The target was an ADF-H domain-containing protein from Fabaceae.

Target sequence: MANAASGMAVHDDCKLRFLELKTKRTHRFIVFKIEEQQKQVIVEKLGEPAQGYEDFTASLPADECRYAVYDFEYLTEGNVPKSRIFFIAWSPDTSRVRSKMIYASSKDRFKRELDGIQVELQATDPTEMGLDVFKSRAN

Starting nanobody (VHH), numbered sequentially: QVQLVESGGGLVQAGGSLRLSCAASGSILSGSIRGWYRQAPGKQRELVAAIMRYGTIIYADSVKGRFTLSRDNAKNTVYLQMNSLKPEDTAVYYCNVEDDEDYWGQGTQVTVSS

Here is the predicted structure of the unmutated complex.
Amino acid sequence: MANAASGMAVHDDCKLRFLELKTKRTHRFIVFKIEEQQKQVIVEKLGEPAQGYEDFTASLPADECRYAVYDFEYLTEGNVPKSRIFFIAWSPDTSRVRSKMIYASSKDRFKRELDGIQVELQATDPTEMGLDVFKSRAN
Amino acid sequence: QVQLVESGGGLVQAGGSLRLSCAASGSILSGSIRGWYRQAPGKQRELVAAIMRYGTIIYADSVKGRFTLSRDNAKNTVYLQMNSLKPEDTAVYYCNVEDDEDYWGQGTQVTVSS
């Protein structure tokens, strides 16, 4: 199944589920996967509203690339609750080079389909997705 | 333009009750009111009770079991039921909104006499 001549297609579910996360708060996070044969980005996993940071990080495969969005809640130093919608580009060092290249080259176009991303995080190992990294980037 | 209307404060004897309300209007989306903070004379503003985005309610230790936070999303209004009030609860109570992290209304005075 061939994509459009100008690159990686975006399955309709990606925008639909992101809109639900943003406006209805029915998903805490979304994990997206590129289907290389079909040249499209699809929704792979949806996080439940009650899930949090540990559930999100556990949802990412250790040795495969993914995109994700995660609605990160935190308290500021003044104990003010806040949230930010993060876009995560997960490209672990142990993943295949071709996969890293495909995810890197498709990223900006895919992000453009998701209106309302507030913070972008690029990570190649678990320490780059530590809770402290989320808190630092959210401020 | 955001507008916050805080109400329900007043003078009450120790052991009494008050119910605060905070309504937001204007460009604020449903569910954007976080909760309540308070500031006593000579002290820093502190959290009293807040609703996290996904519904978890957090309380300061000093008010747990006495105060109850609730939200009416249809009215974009947050309530703080304050029971078993103590003189230490005397403060100006402020609500806060998600859209502007530093936006605070005028506040409503709560005074608890012994």
């Amino acid at each position: 199944m061939a994509n459009a001549a100008s690159g990686m297609a975006v399955h309709d579910d990606c925008k639909l589920r992101f809109l639900e996360l943003k406006t209805k708060r029915t998903h805490r996070f979304i994990v997206f996967k590129i289907e290389e044969q079909q040249k499209q980005v699809i929704v792979e996993k949806l996080g439940e509203p009650a899930q949090g940071y540990e559930d999100f990080t556990a949802s990412l495969p250790a040795d495969e690339c993914r995109y994700a969005v995660y609605d990160f809640e935190y308290l500021t130093e003044g104990n003010v609750p806040k949230s930010r919608i993060f876009f995560i580009a997960w490209s672990p060092d142990t993943s295949r080079v071709r996969s890293k290249m495909i995810y890197a080259s498709s990223k900006d176009r895919f992000k453009r389909e998701l209106d309302g991303i507030q913070v972008e995080l690029q990570a190649t190992d678990p320490t780059e997705m530590g809770l402290d990294v989320f808190k630092s980037r959210a401020n | 333009q955001v507008q916050l209307v805080e109400s329900g404060g007043g003078l009450v004897q120790a052991g009494g009750s008050l119910r605060l309300s905070c309504a937001a209007s204007g460009s604020i989306l449903s569910g954007s009111i976080r909760g309540w903070y308070r500031q006593a004379p000579g002290k820093q503003r502190e959290l009293v009770a807040a609703i996290m985005r996904y519904g978890t309610i957090i309380y300061a230790d000093s008010v747990k079991g006495r105060f109850t936070l609730s939200r009416d999303n249809a009215k974009n209004t947050v309530y703080l039921q304050m029971n078993s009030l103590k003189p230490e609860d005397t403060a100006v109570y402020y609500c806060n909104v998600e859209d502007d992290e530093d936006y605070w209304g005028q506040g409503t005075q709560v005074t608890v006499s012994s």

All structures and binding outcomes described here were computed, not measured.

The first design was R34->H + Y54->N. Binder R34 (CDR1) had packed against target V80 and P81, while Y54 (CDR2) lay against target R25, R28, P49, D71 and E73, hydrogen-bonding to D71. The variant was predicted to be a weaker binder than the starting sequence and was dropped. It could not be placed reliably, perhaps because both shorter side chains gave up packing surface.

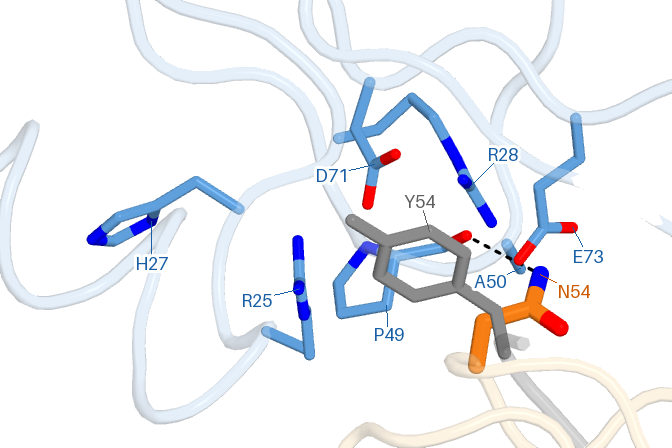
Y54->N near target R25, R28, D71 and E73, with the old side chain gray, the new one orange and target residues blue. The close-ups each come from a single predicted structure, whose polar contacts are dashed; the text goes by what most predictions agree on, which may be fewer bonds.

Y54->W changed the same aromatic residue alone. The variant was predicted to bind more strongly and became the parent sequence. W54 kept the tyrosine's contacts, reached target H27 and added a backbone hydrogen bond to E73. Binder S30 gained a hydrogen bond to target R25, while binder R53 stopped packing there. The larger indole probably covered this site more fully while still donating a hydrogen bond to D71.

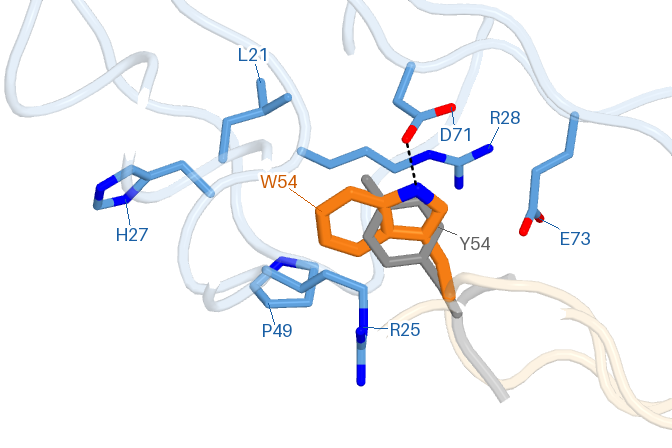
Y54->W among target R25, H27, R28, P49, D71 and E73.

S30->Q + G31->N + I33->T altered CDR1, where S30 hydrogen-bonded to target R25, G31 grazed it, and I33 packed against target P81 and K82. The combination was predicted to reduce affinity and was dropped. Q30 and N31 only brushed R25, and T33 retained just P81. New packing by binder L29 on target T23 and R25, and by binder R53 on R25, apparently did not compensate.

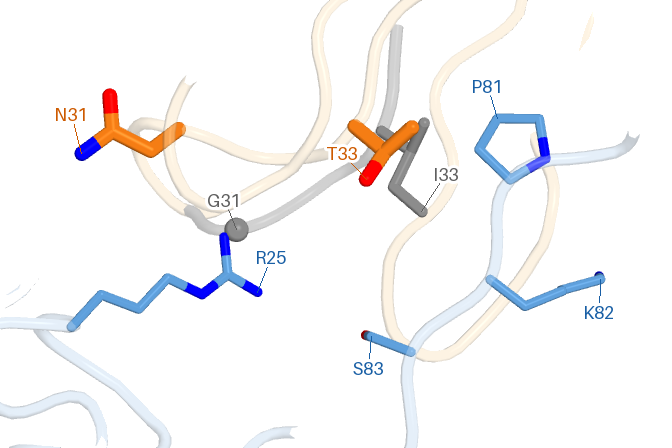
I33->T and G31->N near target R25, P81 and K82.

R53->Y + I58->S replaced CDR2 residues that had, respectively, hydrogen-bonded to target E73 and S83 and packed against target L75. Relative to the parent sequence, this made a much poorer predicted binder, which was discarded. No reliable complex emerged. A misfitting ring at 53 or lost hydrophobic contact at 58 could have been responsible.

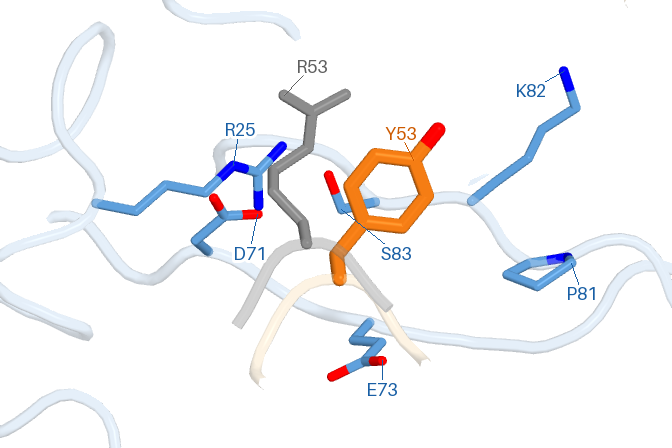
R53->Y near target R25, D71, E73 and S83.

G31->Y + W54->N + E98->L changed the extensively packed tryptophan, along with residues that grazed target R25 (G31) and K82 (E98, in CDR3). The variant was a far weaker binder in the prediction and was dropped. Its placement was uncertain. Losing the indole was a plausible cause, although the other mutations were not tested separately.

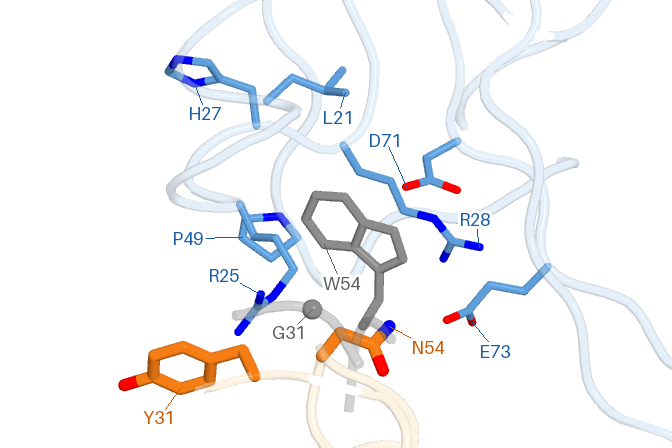
W54->N and G31->Y, overlaid on the earlier design's pose, near target R25, H27, R28 and D71.

S30->N exchanged the CDR1 serine that hydrogen-bonded to target R25. The variant was expected to bind about as strongly as the parent sequence, which was retained. N30 reached R25 through a backbone hydrogen bond, suggesting that the serine hydroxyl was dispensable.

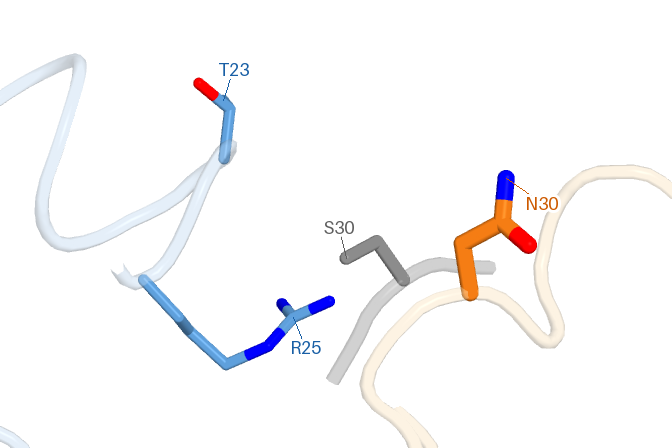
S30->N beside target T23 and R25.

R53->N + W54->R + T56->K altered CDR2, where R53 bonded to target E73 and S83, W54 occupied the site around target D71, and T56 lightly touched E73. The combination was predicted to lower affinity and was not kept. The complex could not be modelled with confidence. Replacing the indole with a positive charge near target R25 and R28 may have been unfavorable.

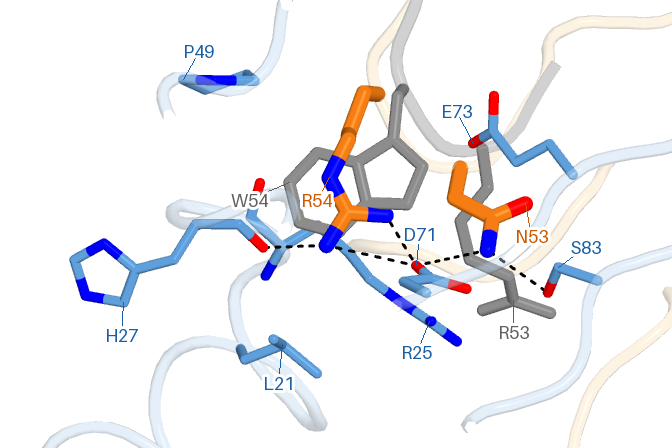
W54->R and R53->N near target R25, H27, D71, E73 and S83.

I33->V + M52->P + I58->P changed hydrophobic residues that packed against target P81 and K82 (I33), E73 and P81 (M52), and L75 (I58). The result was a roughly equivalent predicted binder, and the parent sequence stayed. All three new residues packed against P81. Binder R53 traded target S83 for the backbone of L21 and K22, binder L47 moved from target P81 to V80, and binder S30 lost its bond to R25. These gains and losses seemed to balance.

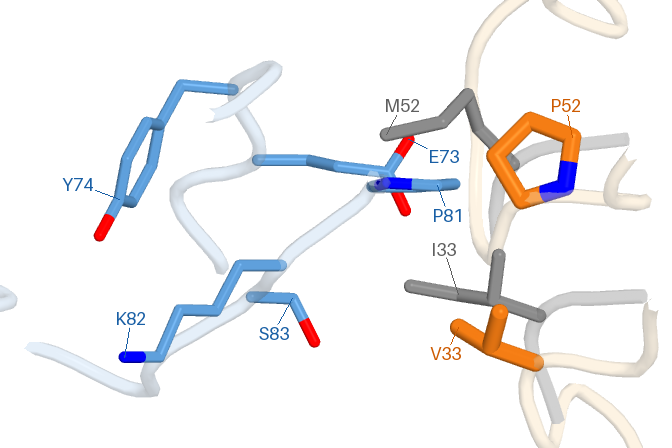
M52->P and I33->V near target E73, P81 and K82.

E98->Q + D102->A removed negative charges from CDR3, where E98 grazed target K82 and D102 had no stable contact. The variant was predicted to be a stronger binder and became the parent sequence. Q98 lightly touched target V80, P81 and K82, and A102 made no lasting contact. Binder R53 released target S83 but gained a salt bridge to D71, packing on R25 and a bond to the K22 backbone. The benefit may have been indirect and could not be assigned to either mutation.

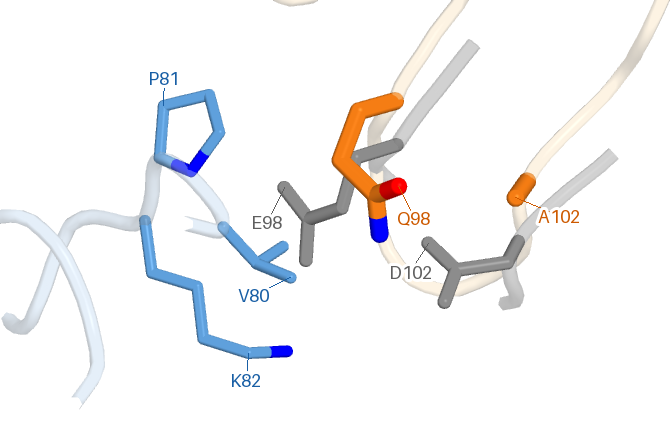
E98->Q and D102->A, shown with target V80, P81 and K82.

M52->R replaced the CDR2 methionine lying against target E73 and P81. The variant was predicted to bind far less strongly than the parent sequence and was dropped. No dependable binding geometry was found. Arginine may have been hard to accommodate in this version of the loop, directly beside binder R53.

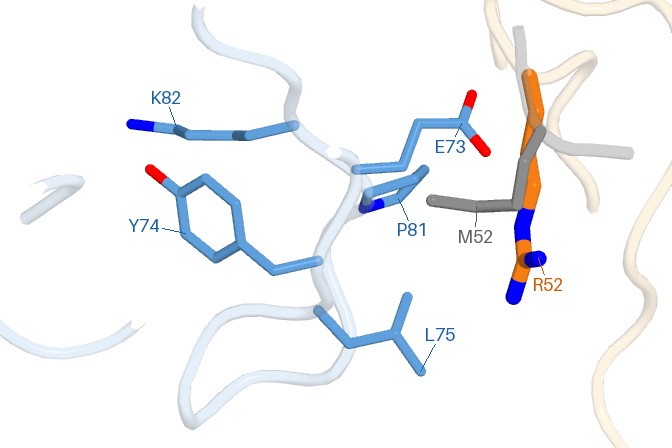
M52->R near target E73, L75 and P81.

M52->R + R53->N + T56->G paired that mutation with changes nearby. M52 had packed against target E73 and P81, and T56 had grazed E73. R53 had bonded to target K22, D71 and E73 but sat against the like-charged R25. The combination was predicted to enhance affinity greatly and became the parent sequence.

R52 kept the methionine's packing, N53 hydrogen-bonded to target R25, S83 and E73, and G56 made no steady contact. Binder R34 regained packing on target V80 and P81, and framework Y37 its bond to the N79 backbone, while binder S30 and I33 lost contacts. Relieved repulsion and a more flexible loop may have allowed R52 to fit.

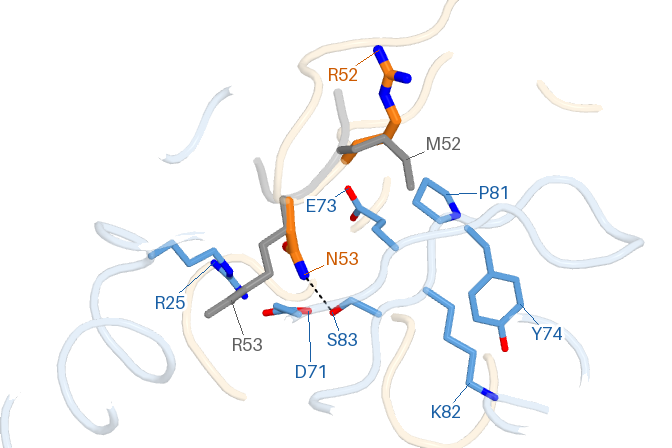
R53->N and M52->R near target R25, E73, P81 and S83.

N96->W enlarged a CDR3 residue that packed against target V80. This made a much poorer predicted binder than the parent sequence and was rejected. The model gave no trustworthy complex, probably because the indole was too bulky for the space beside V80.

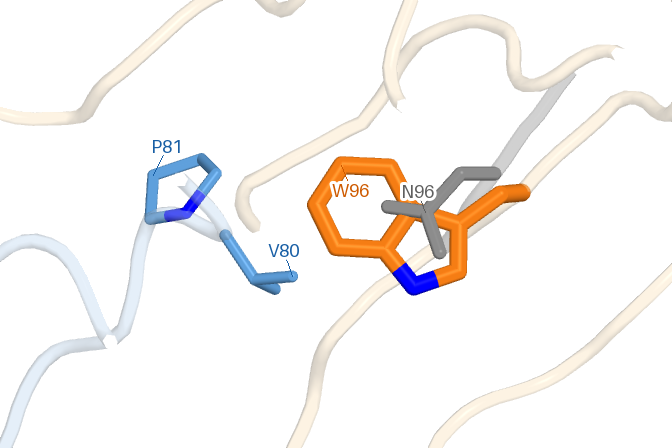
N96->W beside target V80 and P81.

R34->T + W54->G shortened the arginine on target V80 and P81 and removed the indole from the site around target D71. The variant was a far weaker predicted binder and was discarded. It had no well-defined placement, consistent with lost packing at both patches.

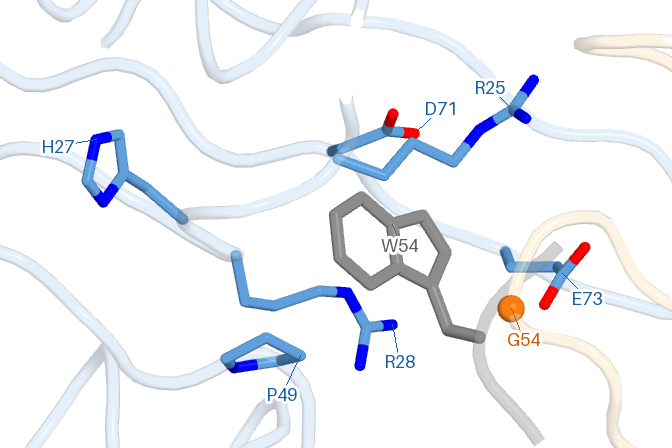
W54->G, overlaid on the earlier design's pose, among target R25, H27, R28, P49, D71 and E73.

N53->R reverted the asparagine that hydrogen-bonded to target R25, S83 and E73. The variant was predicted to bind less strongly, so N53 stayed. R53 recovered its bonds to target D71 and the K22 backbone, but both it and binder R71 lay near the positive target R25. Repulsion and the lost hydrogen bonds to R25 and S83 apparently outweighed the salt bridge. This design differed from the M52->R variant only by G56 yet formed a defined complex, suggesting that the glycine also helped.

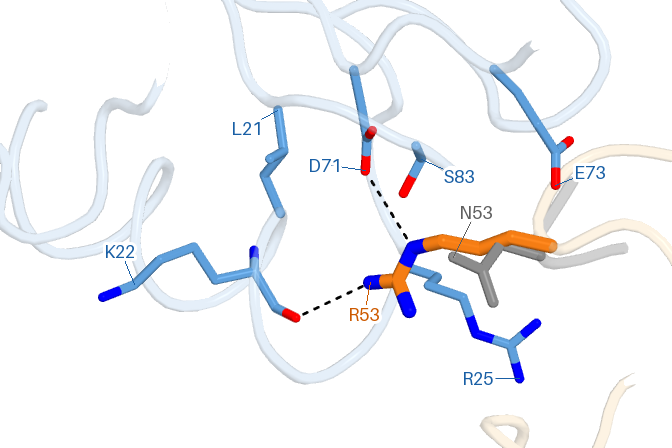
N53->R near target K22, R25, D71, E73 and S83.

R52->M + W54->Y restored the starting residues at positions that packed against target E73 and P81 (R52) and the site around D71 (W54). The pair was predicted to reduce affinity sharply and was dropped. M52 kept the same partners, while Y54 lost the backbone bond to E73 and exchanged packing on H27 for a bond to its backbone. Binder I33 gained packing on target P81 and K82, but binder R34 left V80 and P81, and Y37 lost its bond to N79. The cost may therefore have extended beyond CDR2.

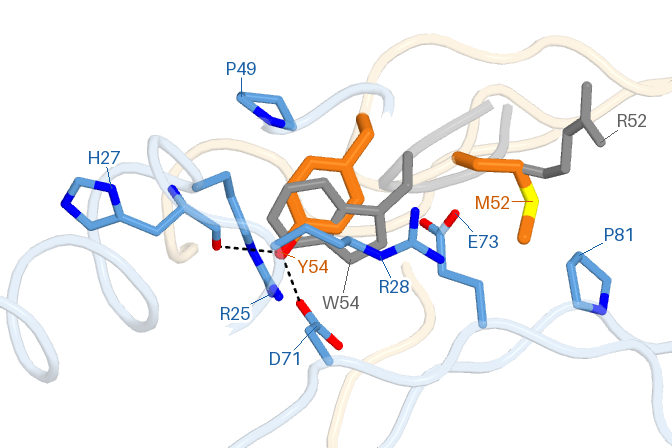
W54->Y and R52->M near target R25, H27, D71, E73 and P81.

R34->L + D100->E changed the arginine on target V80 and P81 and a CDR3 aspartate that formed a backbone hydrogen bond with target K82 and a salt bridge with R84. The result was a much poorer predicted binder and was not kept. Neither new residue held a stable contact. Binder Y37 also left target N79, and N53 lost its bond to R25, although CDR1 gained contacts with target T23, R25 and P81. Side-chain length and shape probably mattered, since glutamate preserved the charge, but the two effects were not separated.

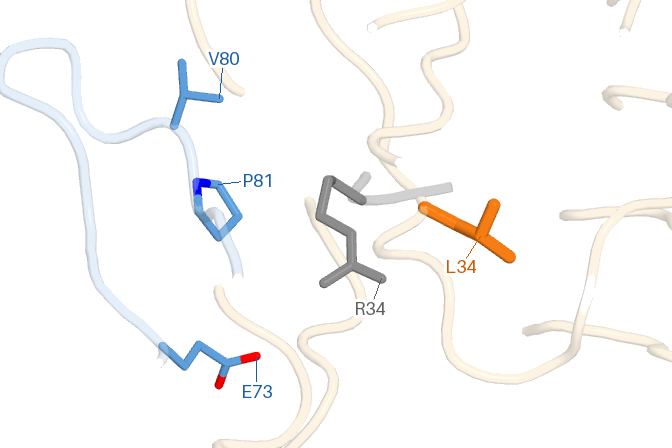
R34->L near target E73, V80 and P81.

The best design overall carried M52->R + R53->N + Y54->W + T56->G + E98->Q + D102->A. It had a confidently modelled interface and was predicted to bind far better than the starting nanobody.

Final sequence: QVQLVESGGGLVQAGGSLRLSCAASGSILSGSIRGWYRQAPGKQRELVAAIRNWGGIIYADSVKGRFTLSRDNAKNTVYLQMNSLKPEDTAVYYCNVQDDEAYWGQGTQVTVSS

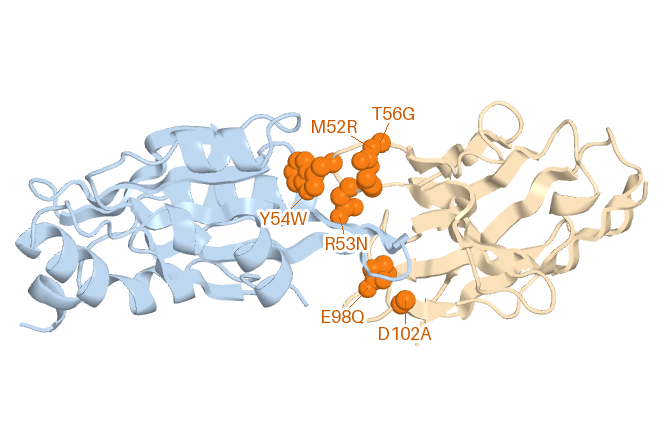
The final complex, with the target pale blue, the binder pale orange and side chains differing from the start as orange spheres.

The predictions favored a binder that covered two patches. At the first, formed by target R25, H27, R28, P49, D71 and E73, they favored a large aromatic hydrogen-bond donor at binder position 54, with tryptophan ahead of tyrosine. Neutral asparagine at 53 suited the neighboring R25 better than arginine. Arginine at 52 was favored only in the company of N53 and G56.

At the second patch, the target strand from N79 to R84, the favored design used binder R34, Y37, A50, N96, Q98 and W104 to pack around V80 and P81, and D100 to pair with R84. Binder I58 covered nearby target L75. The predictions argued against bulk at 96 and a positive charge at 53. Designs that replaced R34 or D100, or removed the aromatic ring at 54, also fared worse, though always with other mutations present.